# A nanobody against peptidyl-tRNA hydrolase

The target is peptidyl-tRNA hydrolase: MDYKQVILVREDLKLTRGKMSAQASHASVGAVLKSHKDDIKKWQDCGMKKVVLKVKDLAELYSYKQKAEDAGLVCMLIIDAGHTHLEPNTVTCLGIGPDKVEKIDKVTGGLPLVN

The starting nanobody, numbered sequentially: EVQLVESGGGVVQPGGSLRLSCAASGFTFSKHLMYWYRQAAGIERELIASIGTNGEAAYVDSVKGRFTISRDNSENTMYLQMNSLRAEDTGLYYCASEYVEGRVVVTGRDDYWGQGTLVTVSS

Here is the predicted structure of the unmutated complex.
Amino acid sequence: MDYKQVILVREDLKLTRGKMSAQASHASVGAVLKSHKDDIKKWQDCGMKKVVLKVKDLAELYSYKQKAEDAGLVCMLIIDAGHTHLEPNTVTCLGIGPDKVEKIDKVTGGLPLVN
Amino acid sequence: EVQLVESGGGVVQPGGSLRLSCAASGFTFSKHLMYWYRQAAGIERELIASIGTNGEAAYVDSVKGRFTISRDNSENTMYLQMNSLRAEDTGLYYCASEYVEGRVVVTGRDDYWGQGTLVTVSS
């Protein structure tokens, strides 16, 4: 019984490594804090596996949010306060899970990894 | 008491235009992400357009280029301008909202929903 968390980041924002790391961390922590403790425990037992995937733009991010919610997955959408190149309150990423790998893969299994 | 009230639906010929409104009351409109959904007969509701607190919009491919979502925070109203309407755009159009708390959109289903306004595209 394998558990993971997925984080979707917007490719079109061209986030720096530091900004992406901070936003993904918000998404991971936010999703965990909303999760049932049994799922968190099982995920911890699997080494807190995380996969960071990319979506092309905001429309795709919202599409996956809808798909994840329809599948009964915990979701956390993250807003950035803004920096010099981003508008304030830009939606940046989505945390999904932790949950069973099979359940998450039905939603996000086709998305590419962030390189 | 929270209310979202859609208006502006009607019957229109293919190629025509309509402008939908979603009037909000009972909450701080400027702190909410706003959405348009539509539901055709026999089909689940589908998200078609969204607009963030900063005005950034997103659209599903089937409406991109034809529909424009906008918001006026001073009037607590969201709009959907629908151009080049097609028969497949026929359906019940709902507005919905989701609260933003700090840097986090509260997860789950959209918490507030309107009753819907009917759009019929037919000859």
């Amino acid at each position: 019984m394998d558990y993971k968390q997925v984080i979707l980041v917007r490719e079109d924002l061209k986030l720096t490594r530091g900004k992406m790391s901070a936003q993904a961390s918000h998404a991971s922590v936010g999703a965990v804090l909303k999760s049932h403790k049994d799922d968190i425990k099982k995920w911890q037992d699997c080494g807190m596996k995380k996969v960071v995937l990319k979506v092309k733009d905001l429309a795709e991010l919202y599409s996956y949010k809808q798909k994840a919610e329809d599948a009964g997955l915990v979701c956390m959408l993250i807003i950035d306060a803004g920096h010099t190149h981003l508008e304030p309150n830009t939606v940046t990423c989505l945390g999904i899970g932790p949950d069973k790998v099979e359940k998450i893969d039905k939603v996000t299994g086709g998305l590419p990894l962030v390189n | 008491e929270v209310q979202l009230v859609e208006s502006g639906g009607g019957v229109v010929q293919p190629g025509g235009s309509l402008r939908l409104s979603c009037a909000a009351s009972g909450f701080t409109f400027s702190k909410h992400l706003m959405y348009w959904y539509r539901q055709a007969a026999g089909i689940e509701r589908e998200l078609i357009a969204s607009i963030g607190t900063n005005g950034e919009a997103a659209y599903v491919d089937s409406v991109k280029g034809r529909f424009t979502i906008s918001r006026d925070n001073s009037e607590n109203t969201m709009y959907l301008q629908m151009n080049s309407l097609r028969a497949e755009d026929t359906g019940l159009y709902y507005c919905a909202s989701e609260y933003v708390e700090g840097r986090v959109v509260v997860t789950g289903r959209d918490d507030y929903w309107g009753q819907g306004t009917l759009v019929t595209v037919s000859s």

All structures and binding outcomes here are computed predictions, not measurements.

## CDR2 and the CDR3 strand

How does Glu56→Asn + Ala58→Val in the binder affect the bound state?

It is predicted to be greatly destabilised, and no reliable pose emerges. Neutral Asn cannot keep Glu56's salt bridge to target Arg10, while Val may crowd the spot where Ala58 rests against target Leu58, Ala59 and Tyr62. The starting design remains the parent sequence, the best so far, on which each round builds.

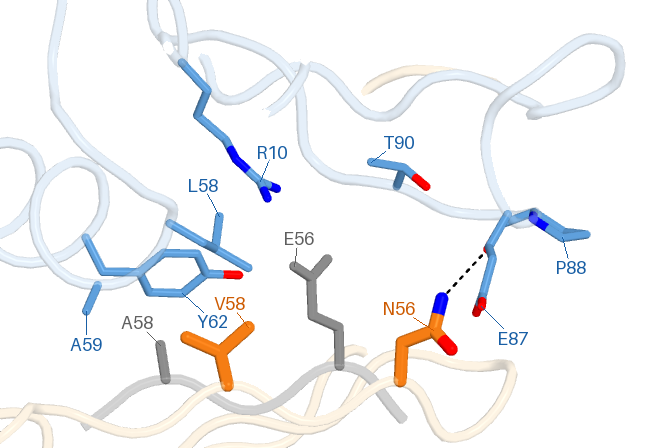
Glu56→Asn + Ala58→Val near target Arg10, Leu58 and Tyr62, with old side chains gray, new ones orange and target residues blue. Throughout, dashed lines are the polar contacts of just the one model drawn; the text goes by what most predictions agree on, which may be fewer bonds.

What does Asn54→Val + Arg109→Lys mean for binding?

Decline, and a steep one in the prediction, with no convincing complex. Asn54 in CDR2 hydrogen-bonds to the backbone of target Pro88 and Asn89, which a Val side chain cannot do. Arg109 only grazes target Glu69, so Val54 is the likelier cause.

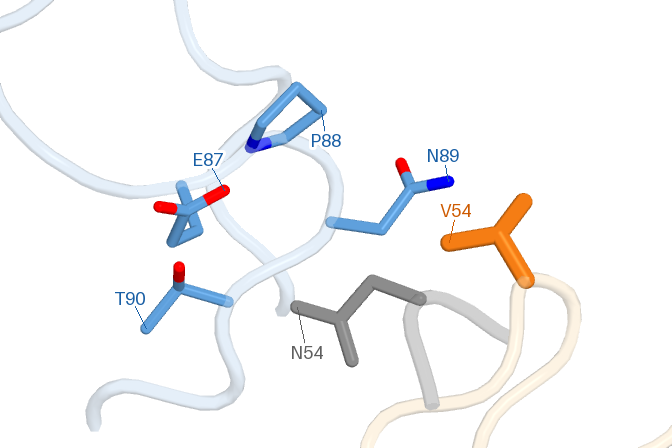
Asn54→Val beside target Glu87, Pro88 and Asn89.

What happens to binding with Arg103→Gly + Val105→Tyr?

Predicted binding increases greatly, and this becomes the parent sequence. Arg103's salt bridge to target Asp80 goes, but Tyr105 hydrogen-bonds to target His26 and nestles against Gly30, Met76 and Ile78. The CDR3 strand also slips by one residue: backbone pairing with target Ile79 and Leu77 passes from binder positions 103 and 105 to 104 and 106. Flexible Gly may permit the shift while Tyr anchors it, though neither is tested alone.

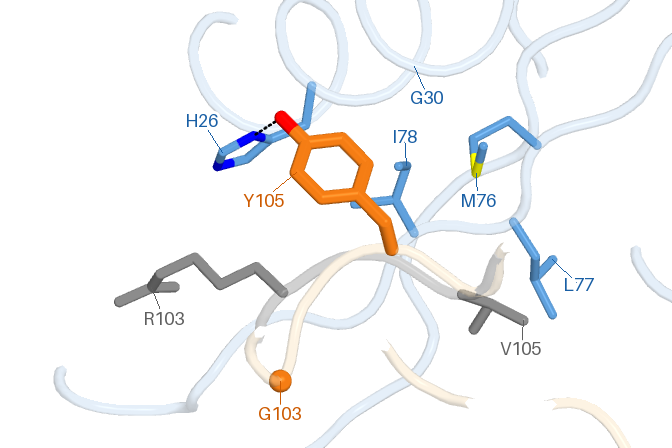
Arg103→Gly + Val105→Tyr near target His26, Met76 and Ile78, with the old binder laid onto the new pose.

What consequence does Ala58→Val + Val104→Ile have?

Modelled binding becomes much weaker, leaving no trustworthy pose. Both mutations add bulk at existing contacts, Ala58 against the target helix bearing Tyr62 and Val104 against target His26. This second setback with Val58 suggests, without proving, that space there is tight.

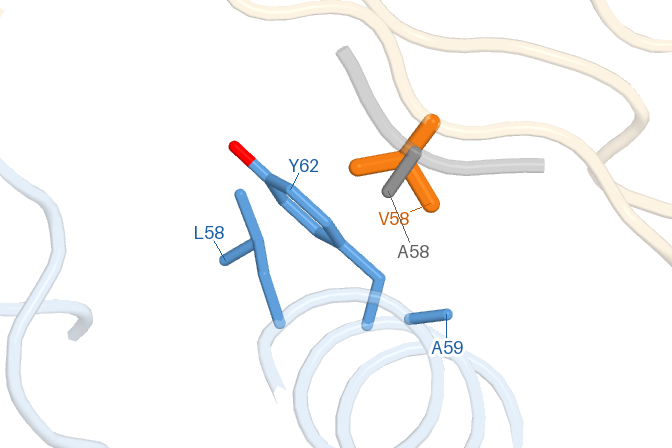
Ala58→Val beside target Leu58, Ala59 and Tyr62.

## Along the CDR3 loop

Should Tyr99→Pro bind worse than the parent sequence?

Yes, it is predicted to. Neither residue holds a steady target contact, yet binder Tyr105 loses touch with target Gly30, and Val106 with target Ile79, while framework Leu47 gains contact with target Tyr62. Proline's restricted backbone may reshape the loop.

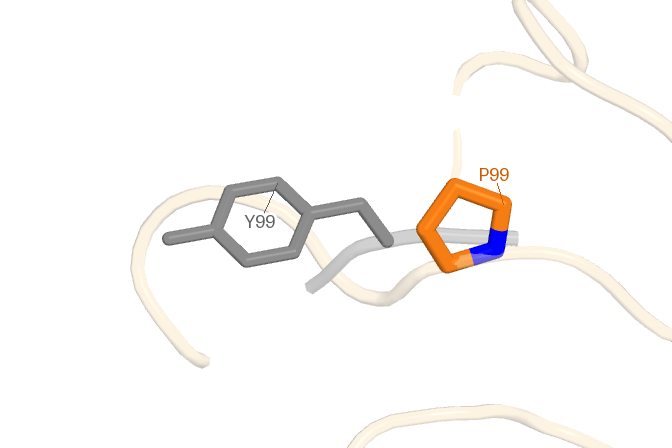
Tyr99→Pro, with no target residue close enough to draw.

How would you characterise the bound state after Glu101→Gly + Thr107→Tyr?

It is destabilised in the model. Position 101 has no lasting contact either way. Tyr107 leans on target Met76, but the backbone hydrogen bond from 107 to target Lys34 disappears, as does Tyr105's bond to target His26. Either mutation could be responsible.

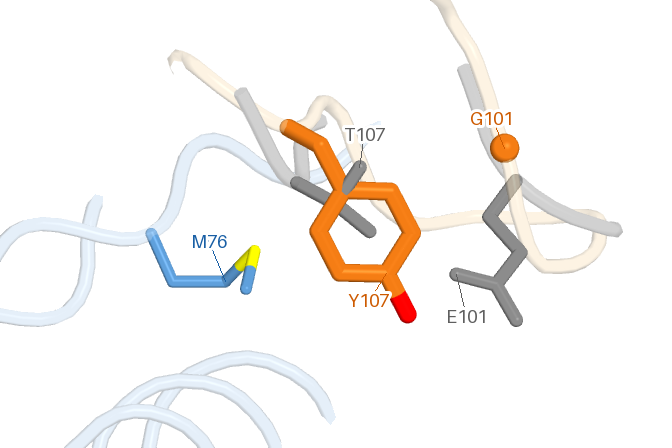
Glu101→Gly + Thr107→Tyr with target Met76.

Which word describes the binding effect of Gly103→Leu + Val104→Tyr?

Decline, by prediction. Leu103 reaches target Ala81, and Tyr104 keeps Val's contacts with target His26 and Ile79. However, neighbouring Tyr105 loses its hold on target His26 and Gly30, so the added bulk may displace it.

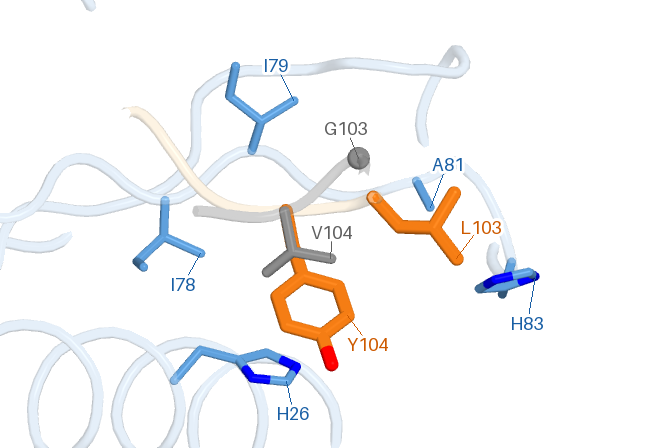
Gly103→Leu + Val104→Tyr near target His26, Ile79 and Ala81.

If Val104→Thr + Tyr105→Ile is introduced, what happens to binding?

It is expected to decrease. Thr104 keeps the backbone pairing but trades target His26 for Ile79 and Ala81. Of Tyr105's partners, Ile retains only target Met76, probably because it lacks the ring's reach and the hydroxyl.

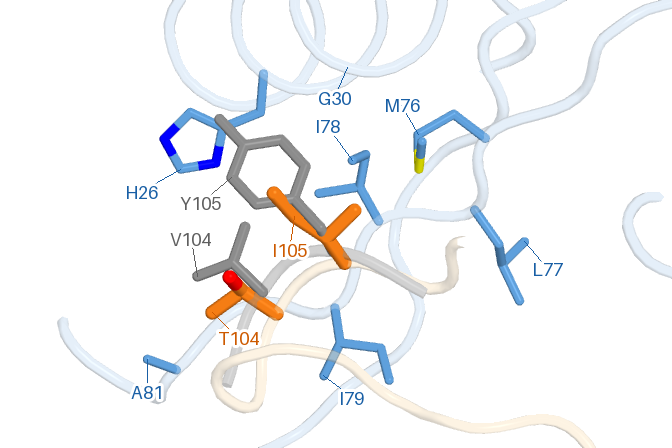
Val104→Thr + Tyr105→Ile near target His26, Met76 and Ile79.

## CDR2 and CDR3 together

What does Thr53→Gln + Val106→Ile do to binding?

Predicted binding becomes far weaker. Gln53 makes fuller contact with target Asn89, but Ile106 loses the backbone hydrogen bond to target Leu77 and merely brushes that strand. Disrupted strand pairing plausibly outweighs the added contact.

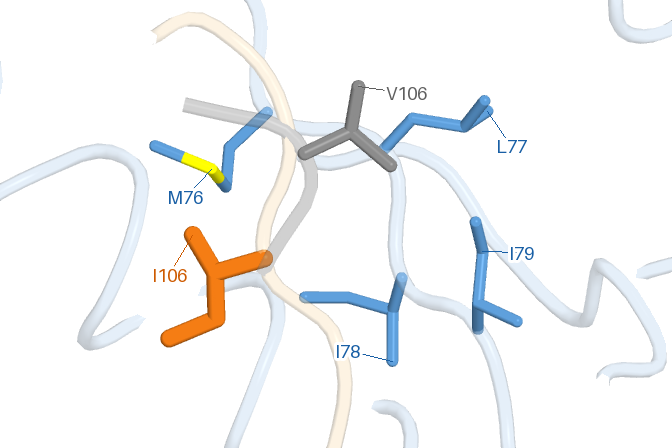
Val106→Ile beside target Met76, Leu77 and Ile79.

Should Asn54→Ser + Tyr105→Phe bind worse than the parent sequence?

Yes, far worse in the model. Ser54 still touches target Pro88 and Asn89, and Phe105 keeps the ring's packing, but the hydrogen bonds from both positions vanish. This suggests that packing alone is insufficient at one or both sites.

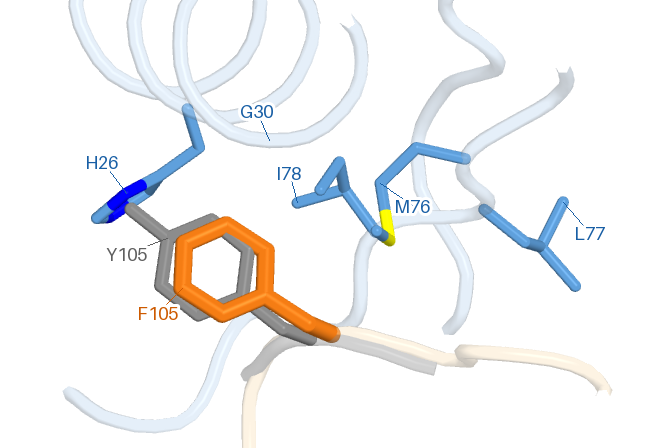
Tyr105→Phe among target His26, Gly30, Met76 and Ile78.

What is the impact of Glu56→Lys + Gly103→Glu on the bound state?

It is predicted to be severely destabilised, without a dependable pose. Lys56 would face target Arg10 with a like charge in place of a salt bridge, and Glu103 may remove flexibility that CDR3 needs.

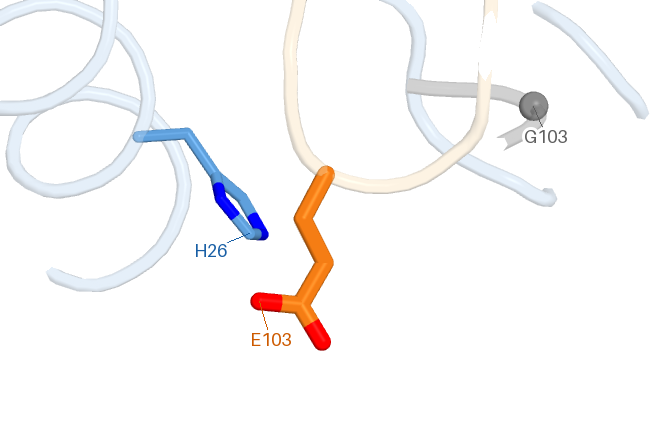
Gly103→Glu near target His26, with the variant laid onto the parent's pose.

## The flanks of CDR3 and nearby contacts

What follows for binding from Tyr99→Pro + Asp111→Arg?

Improvement, the model predicts, and both mutations enter the parent sequence. Asp111 has no regular partner, whereas Arg111 forms a salt bridge with target Glu69, despite positive Lys65 nearby. Binder Arg109 also engages target Lys34, and Thr107 meets target Met76. Since Pro99 alone is unfavorable, Arg111 probably drives the gain.

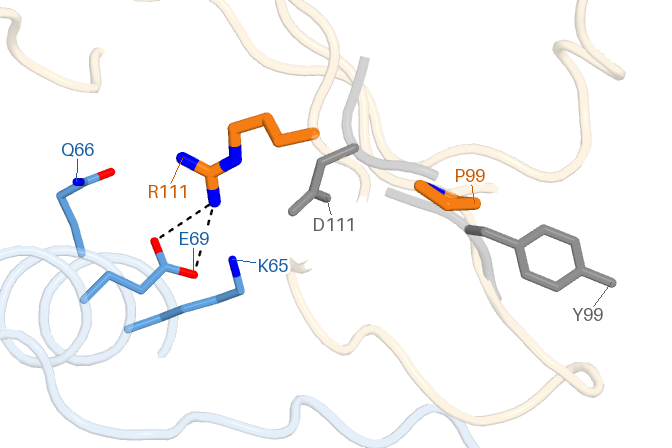
Tyr99→Pro + Asp111→Arg with target Lys65, Gln66 and Glu69.

What happens to binding on introducing Glu98→Trp?

Computed binding decreases sharply, and no credible pose remains. Glu98 sits near the like charge of target Glu69 but forms a salt bridge with target Lys65. Trp gives up that pairing and may also be too large.

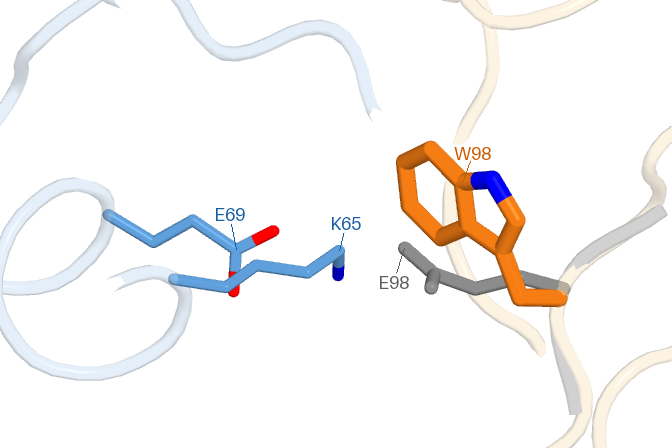
Glu98→Trp near target Lys65 and Glu69, with the variant laid onto the parent's pose.

What consequence does Val106→Leu + Thr107→Glu have?

Binding is predicted to become much weaker, with the pose too uncertain to interpret. In the parent sequence, Val106 pairs with target Leu77 and Thr107 touches target Lys34 and Met76. A changed shape or a new charge could unsettle this stretch.

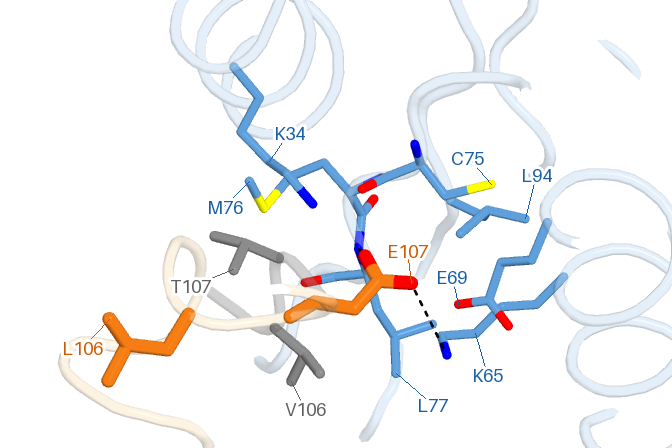
Val106→Leu + Thr107→Glu near target Lys34, Met76 and Leu77.

Should Thr107→Tyr alone bind worse than the parent sequence?

No, it is predicted to bind better, and it is carried forward. Tyr107 lies against target Lys34 and Met76, perhaps covering them more fully than Thr, although binder positions 107 and 109 lose their hydrogen bonds to Lys34. Its earlier setback may therefore reflect Gly101 or the different parent sequence.

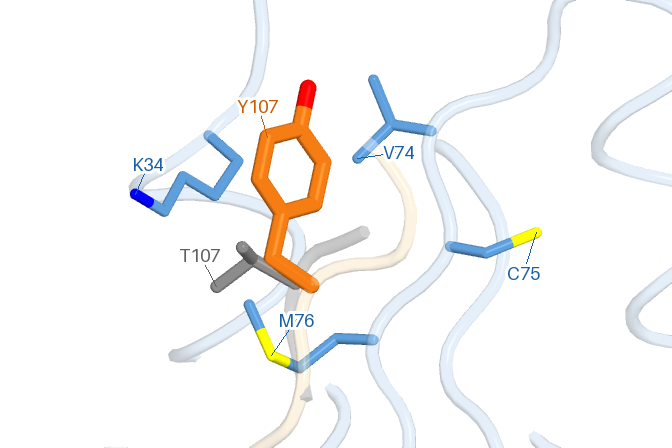
Thr107→Tyr beside target Lys34, Val74 and Met76.

How does the bound state respond to Tyr107→Val + Arg111→Leu?

It is strongly destabilised in the prediction. Val107 keeps target Lys34 but no longer reaches Met76, and Leu111 forfeits the salt bridge to target Glu69. Both losses may contribute.

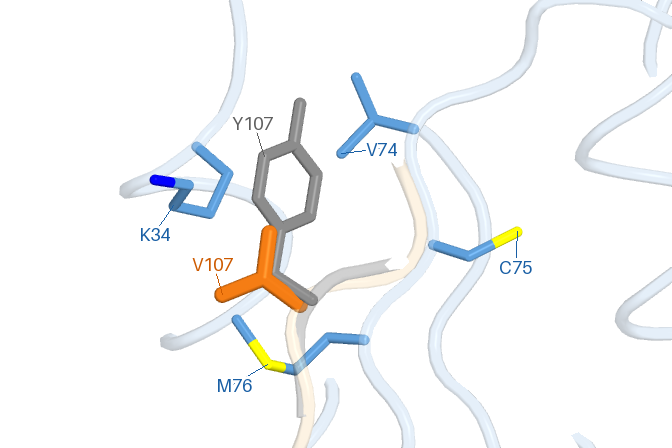
Tyr107→Val beside target Lys34 and Met76.

What verdict sums up binding after Ser50→Asp + Val104→Tyr?

Decline, predicted to be large, with no well-defined complex. Asp50 would put a charge where Ser touches target Tyr62, and Tyr104 may crowd the area around target His26. This round cannot separate the two.

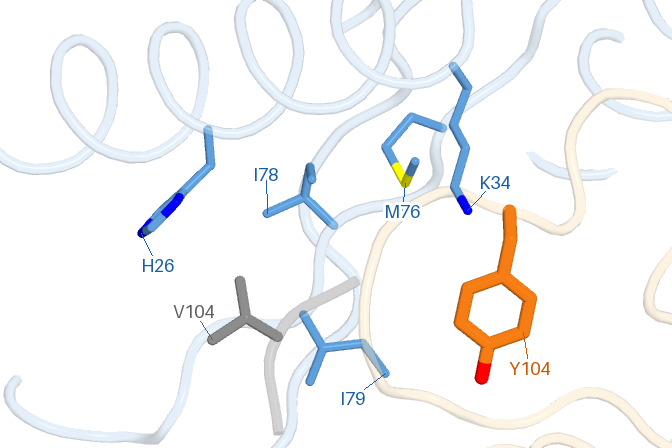
Val104→Tyr near target His26 and Ile79, with the variant laid onto the parent's pose.

What happens to binding with Val106→Leu alone?

Predicted binding decreases greatly. Leu keeps both the backbone hydrogen bond and the packing with target Leu77, so the contacts do not explain the drop. This mutation could by itself account for the decline seen alongside Glu107.

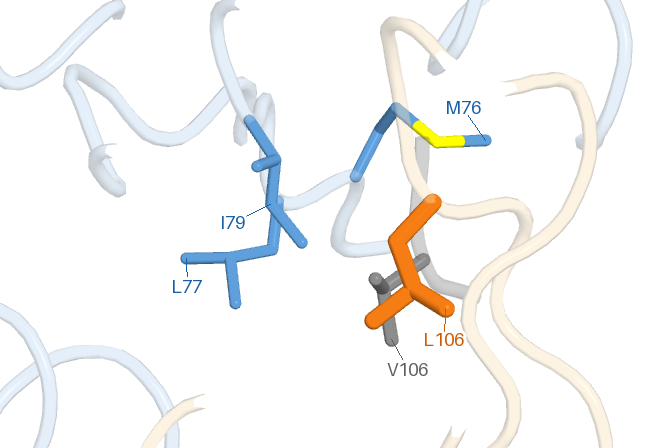
Val106→Leu beside target Met76, Leu77 and Ile79.

## The whole interface

The best design carries Tyr99→Pro + Arg103→Gly + Val105→Tyr + Thr107→Tyr + Asp111→Arg. It has a confidently modelled interface and is predicted to bind far better than the start.

Its sequence: EVQLVESGGGVVQPGGSLRLSCAASGFTFSKHLMYWYRQAAGIERELIASIGTNGEAAYVDSVKGRFTISRDNSENTMYLQMNSLRAEDTGLYYCASEPVEGGVYVYGRDRYWGQGTLVTVSS

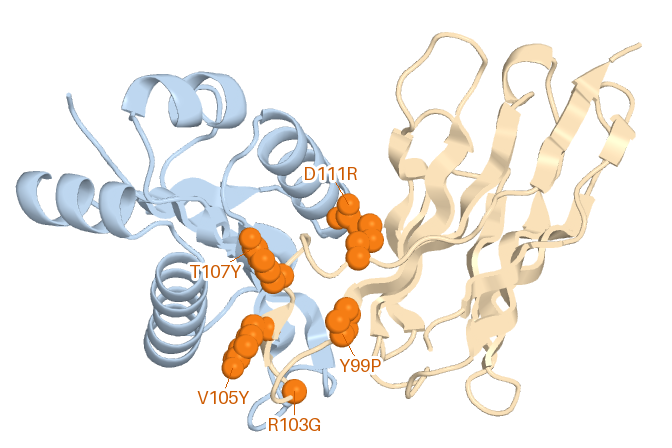
The final complex, with the target pale blue, the binder pale orange and side chains that differ from the start as orange spheres.

The predictions favor a CDR3 strand whose Val104 and Val106 pair with the backbone of target Ile79 and Leu77, preceded by Gly103. Tyrosines suit binder positions 105 and 107, the first ending up against target Met76 and Ile78, the second against target Lys34 and Met76.

Around that strand, they favor complementary charges: binder Glu56, Glu98 and Arg111 opposite target Arg10, Lys65 and Glu69, respectively. Binder Asn54 hydrogen-bonds to the target's Pro88–Asn89 backbone and Tyr37 to target Gln66, while binder Tyr35 and the small Ser50 and Ala58 surround target Tyr62.

The clearest mutations to avoid are Val106→Leu, Glu98→Trp and Tyr99→Pro on its own. Paired mutations argue more tentatively against extra bulk at binder positions 58, 103 and 104, and against removing the polar groups of Asn54, Glu56, Tyr105 or Arg111.